# A nanobody interface with Ribonuclease Y

The target is Ribonuclease Y from the Terrabacteria group, possibly a single domain of it, and the binder is a nanobody. All structures and binding outcomes here are computed predictions, not measurements.

Target: MERIAAIAESELFTRCLSGIEAAEVDRVFCRHGLPHLLDVARIAWILNLERGCGLRRDVVYAAALLHDIGRAAQYQTGEPHDEAGTRVAVEVLDALPEPLRFSGTDRAAILYAVGGHRGALAGREGDAHEGPATADVLARLIKEADGRSRACFSCAARDACYWSEERKNLSMDI

Starting design: DVQLQESGGGLVQAGGSLRLSCAASGSLSKYYNVGWWRQAPGKEREFVARISRSGSILLADSVKGRFTISIDSAENTLALQMNRLKPEDTAVYYCFAFEDDTYWGQGTQVTVSS

Predicted complex (target, then binder):
């Protein structure tokens, strides 16, 4: 978890996160600050353990912390946060102190989880049989955890929310 | 999700003007910001302009003084007035709306000849 502390303390990550929180001060819908990122990380970690996916904890947490970081740019110009997030995630990961950098495989998996297909292009090329394997498992866990992190069962904005009732988390089951 | 439809693109000579319009299937006032991006052939997408829910306007430096962005709340449409057009403004222009995710229109071609 030393790598996760380094990400959370990095200048670029901290600046982007502060920008998101400032833009959301009056948001009535689900916010994307640090509590959200940690919820996604913890839920994805629970799912990883329950399903025996074998993902490393620092890889899961890095993907969760970075998956929404592109919203800082999105709040400024509307740029899709997965695209902006891939760009920011590359810079954050590559700026880590050398002993704390992820392996090429882990870096590619994190970027794929952050940006989907765009993240895959940023992380590696020509690895066709590797494309859906570990990276795809991580991305699916992060996407599922993101959706399940919404506490719709206690949300004051539930009736105004754009999610259908079918998509909402109307019970506490994770 | 909102459906967005652009109109008003076309061919214009350098120095000319065009007005792009973007019709939305849901209220534009619900979104944190709405605006325009563009993409020229062989180039990356480029931010053009946006207006926030609070009325704050941001324009790319390349279009300041030439382009104006506005919302017609009665018609629920977003507009981009483009004046003193240059050949480098040639691109497909995309309307967007952002709150939780960014939604895009299909784009409208603007071609500035000289």

Numbering runs sequentially along each chain, without an antibody numbering scheme, and replacements are always in the binder.

The starting design sits around a helix and loop spanning target R71 to E83. Binder Y32, F47, F96, F98 and W104 lie against this stretch, while N33, W37, R50 and T102 hydrogen-bond to its backbone. Binder R45 forms a salt bridge with target E83. In CDR3, E99 pairs with target R27, and D100 with target R27, R71 and R150.

## Contacts around target Q74 to Q76

The first mutant combines Y to V at position 32, R to F at position 50 and F to Q at position 98. It underperforms the starting design by a large margin in silico. No reliable binding pose emerges. The original side chains touch target Q74, Y75 and Q76, but the loss cannot be assigned to any one replacement.

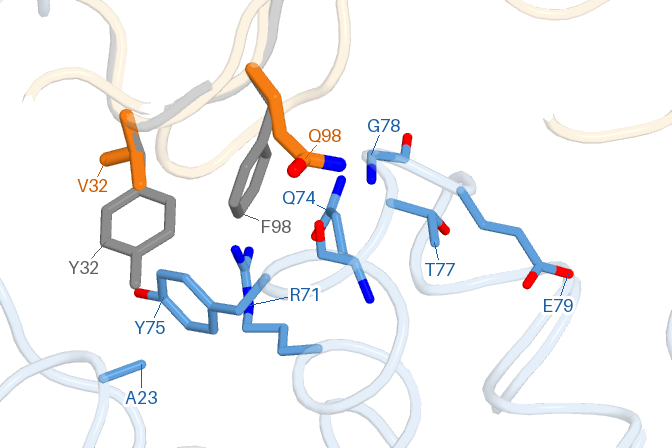
Replacements F98Q and Y32V, overlaid on the earlier pose near target Q74 and Y75, with old side chains gray, new ones orange and target residues blue. Throughout, dashed lines are the polar contacts of just the one model drawn; the discussion ignores those that don't recur across predictions.

With F to W at position 98 alone, the mutant again underperforms heavily in silico. F98 rests against target Q74 and Y75, whereas the tryptophan version cannot be placed with confidence. The larger ring may not fit this space.

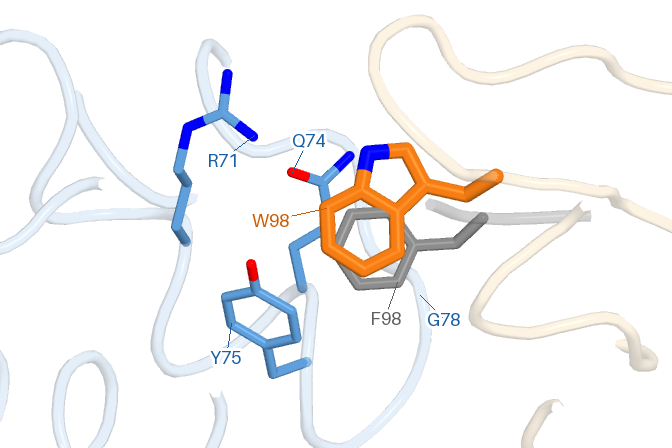
Replacement F98W beside target R71, Q74, Y75 and G78.

R to Q at position 50, in CDR2, also underperforms severely in silico. Arginine hydrogen-bonds to the backbone of target Q76, and with glutamine the pose becomes uncertain. Glutamine can donate hydrogen bonds too, so the length or charge of arginine probably matters.

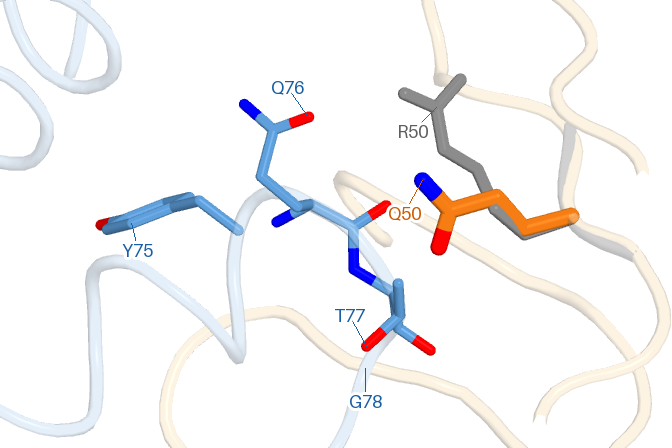
Replacement R50Q, overlaid on the earlier pose near target Q76 and T77.

## CDR3 between the target loop and arginines

The next mutant carries F to L at position 96, F to V at position 98 and D to L at position 100. In silico it performs on a par with the starting design, which is retained. L96 loses target T77 and only grazes G78, while V98 keeps target Q74 but loses Y75. L100 gives up the salt bridges and side-chain hydrogen bonds, retaining a backbone hydrogen bond to target R71 and contact with Y162. These losses do not explain the level result, but neither the rings nor the charge appear indispensable in this combination.

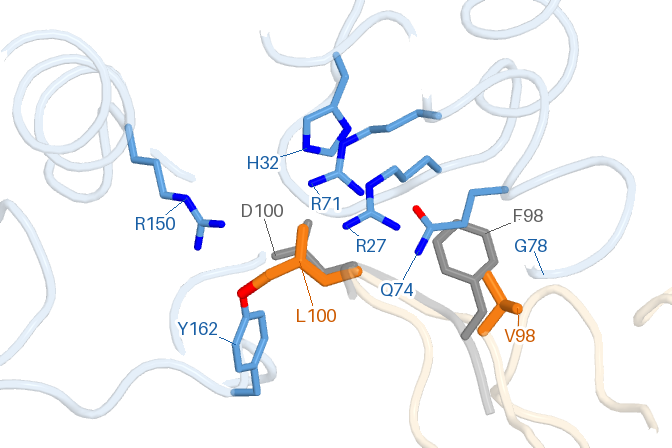
Replacements D100L and F98V among target R27, R71, Q74, R150 and Y162.

## CDR1 against target Y75 and T77

N to L at position 33 outperforms the starting design in silico, and this mutant becomes the best design so far. Asparagine hydrogen-bonds to the backbone of target Y75, whereas leucine nestles against Y75 and T77. Covering the tyrosine ring and threonine methyl group with a nonpolar side chain is plausibly worth more than the lost bond.

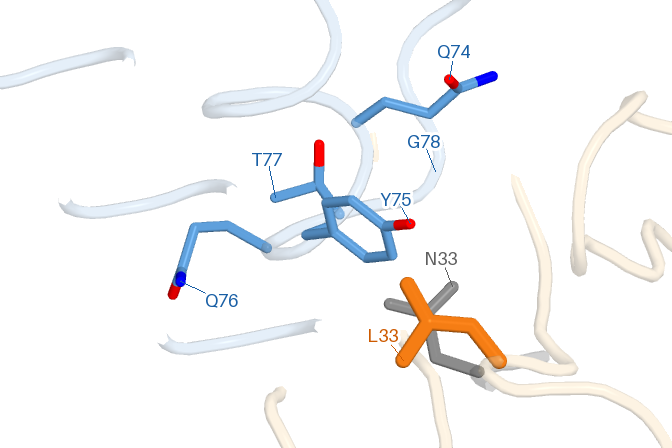
Replacement N33L next to target Y75 and T77.

A mutant adding Y to L at position 32 underperforms the best design so far in silico, so Y32 stays. Both side chains touch target Y75, leaving no obvious lost contact to explain the drop. A broad aromatic ring may simply meet that tyrosine better.

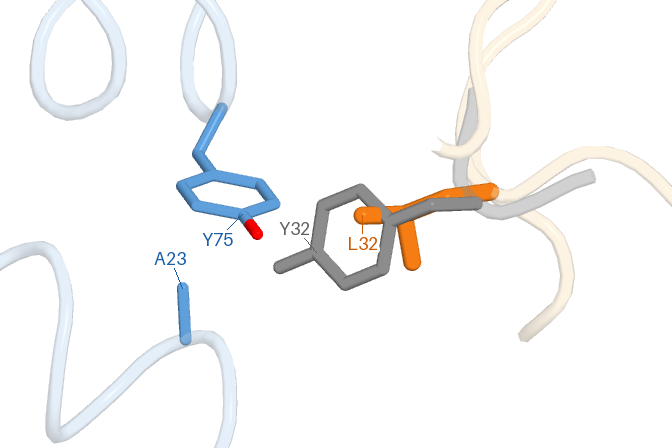
Replacement Y32L near target A23 and Y75.

L to W at position 33 underperforms by a wide margin in silico. Leucine's contacts with target Y75 and T77 give way to a complex with no dependable pose. Tryptophan is probably too bulky here.

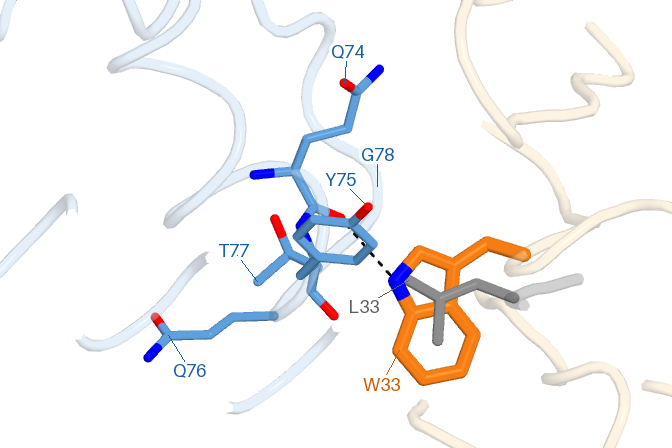
Replacement L33W beside target Y75 and T77.

L to I at position 33 roughly matches the best design so far in silico, and leucine is kept. Isoleucine maintains contact with target T77 but not Y75. A medium-sized aliphatic side chain thus seems to matter more than its exact branching.

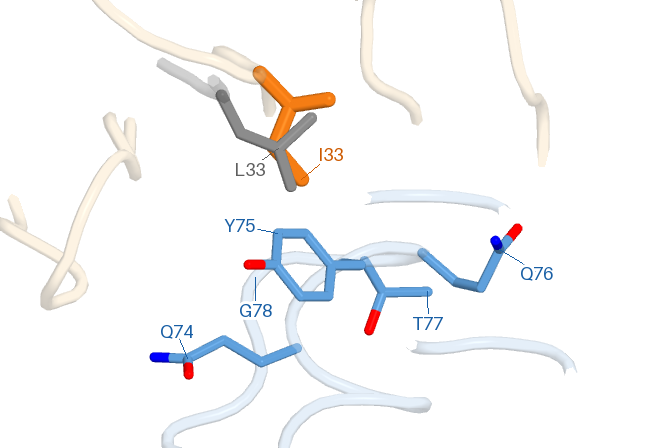
Replacement L33I beside target Y75 and T77.

## The interface rim

Another mutant combines K to S at position 30, S to E at position 52 and D to E at position 101. It outperforms the best design so far in silico and takes its place, carrying all three replacements forward alongside L33. Positions 30 and 52 make no lasting target contact before or after. The longer E101 brushes target Q74 and H81, where D101 has no stable contact. The added negative charge might suit the nearby target arginines, but the contacts explain little and no replacement can be credited alone.

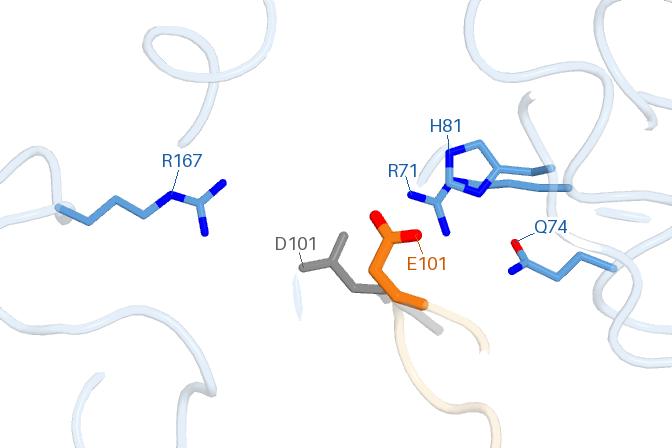
Replacement D101E near target R71, Q74, H81 and R167.

## The acidic CDR3 tip and neighbouring contacts

Y to Q at position 32, E to D at position 99 and D to S at position 100 together underperform the best design so far markedly in silico. Q32 only skims target Y75. E99 holds target R27 through a salt bridge and a backbone hydrogen bond and leans on F29, but the shorter D99 keeps none of this. S100 makes glancing contact with target R71, Q74 and Y162, without the salt bridges D100 now forms to R27 and R71. Weakening both regions at once probably accounts for the decline.

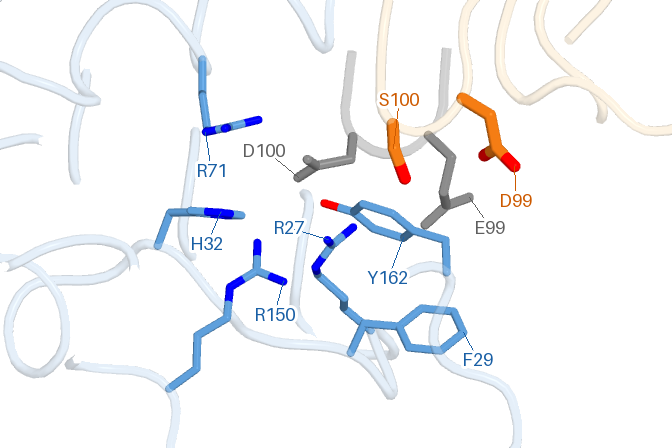
Replacements D100S and E99D near target R27, F29, R71 and Y162.

The combination of L to G at position 33, E to D at position 99 and D to K at position 100 underperforms greatly in silico. Its pose is unresolved. Glycine removes the side chain covering target Y75 and T77, aspartate shortens the reach toward R27, and lysine brings positive charge to the target arginines. Any of these could contribute.

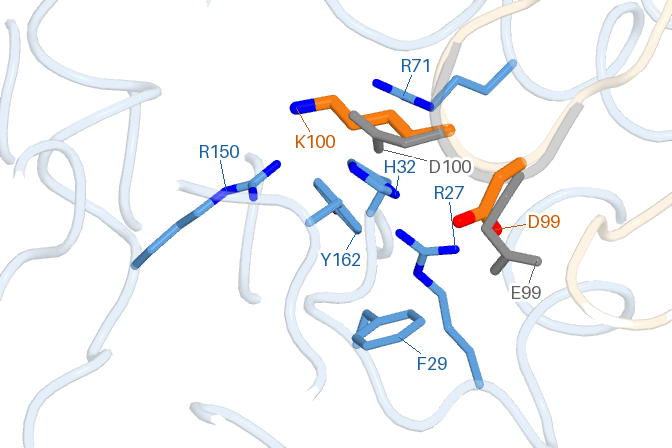
Replacements D100K and E99D, overlaid on the earlier pose near target R27, R71 and R150.

A mutant with F to W at position 98, E to I at position 99 and E to D at position 101 underperforms sharply in silico. It too lacks a trustworthy pose. Isoleucine cannot form a salt bridge with target R27, and aspartate restores the starting residue at the rim. Since W98 is damaging by itself, the result says little about either.

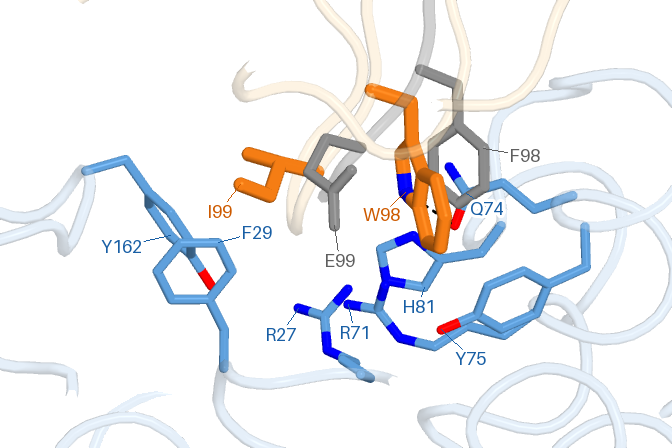
Replacements F98W and E99I near target R27, F29, Q74 and Y75.

With Y to I at position 32, F to L at position 96 and D to K at position 100, the mutant underperforms drastically in silico. The nanobody adopts a different pose. Position 32 moves from target Y75 to V28, and position 96 from target T77 and G78 to A160. K100 merely grazes target A156. Repulsion from the arginines that pair with D100 is a possible cause, though it is not isolated.

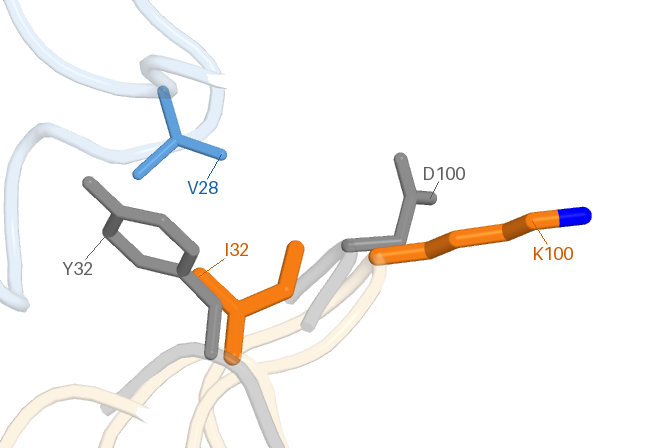
Replacements D100K and Y32I, with the old binder overlaid on the new pose and target V28 drawn.

## The CDR2 edge

S to T at position 54 leaves performance essentially unchanged in silico and is not adopted. Neither residue has a persistent target contact, so the extra methyl group probably has little to act on.

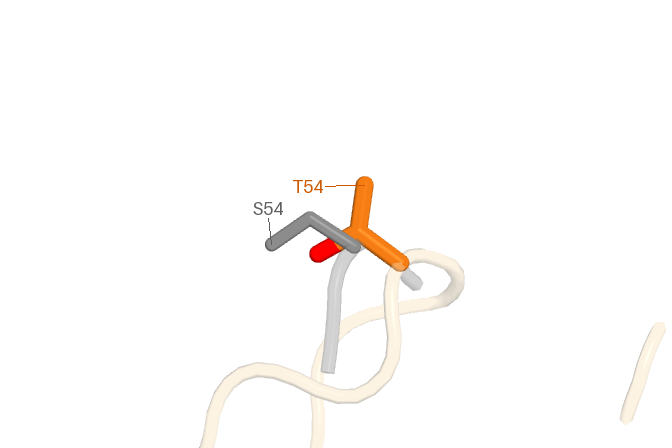
Replacement S54T, with no target residue close enough to draw.

L to E at position 58 underperforms the best design so far in silico, and leucine remains. L58 lightly touches target Q76 and T77, while glutamate makes no sustained contact. Even this marginal nonpolar cover may be useful.

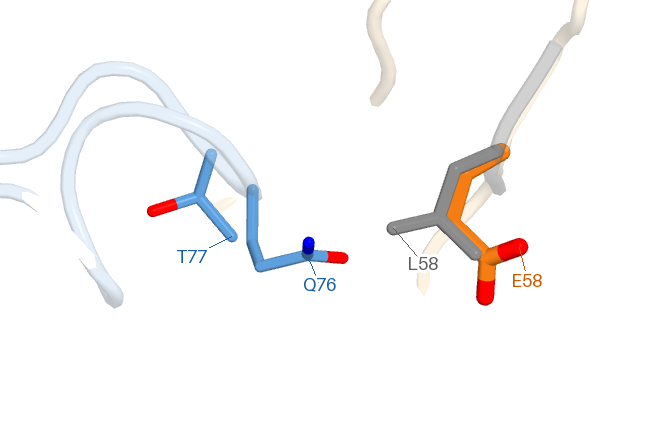
Replacement L58E near target Q76 and T77.

## What the predictions favor

The best design overall carries S30, L33, E52 and E101. It far outperforms the starting design in silico, and its interface is predicted with moderate confidence.

Final design: DVQLQESGGGLVQAGGSLRLSCAASGSLSSYYLVGWWRQAPGKEREFVARIERSGSILLADSVKGRFTISIDSAENTLALQMNRLKPEDTAVYYCFAFEDETYWGQGTQVTVSS

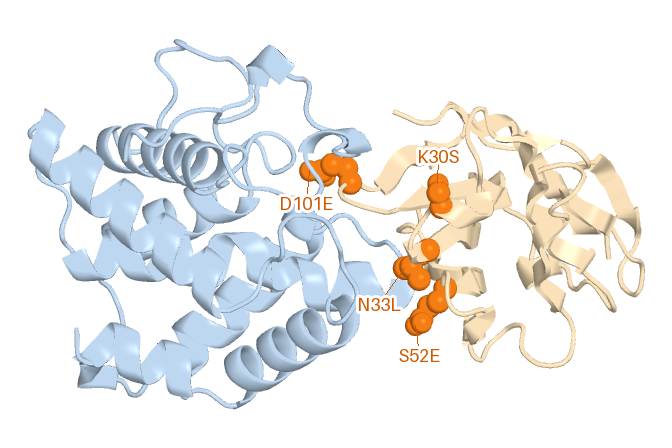
The final complex, with the target pale blue, the binder pale orange and side chains that differ from the start as orange spheres.

The predictions favor closely fitted nonpolar cover over target Q74 to G78: tyrosine at binder position 32, leucine or isoleucine at 33, and leucine at 58. F96 and F98 contribute to this cover, although smaller aliphatic residues are tolerated in one combination. Position 50 favors arginine, which reaches the target backbone. Binder W37, R45, F47, T102 and W104 also contact the target but are never varied.

Facing target R27 and R71, the favored design keeps E99 and D100. The evidence here comes only from combined replacements, and leucine at 100 is tolerated in one. S30, E52 and E101 are supported only as a set.

The predictions argue against tryptophan at 33 or 98, glutamine at 50, leucine at 32 and glutamate at 58. Less directly, they discourage shortening E99 or placing lysine at 100, beside the target's arginines.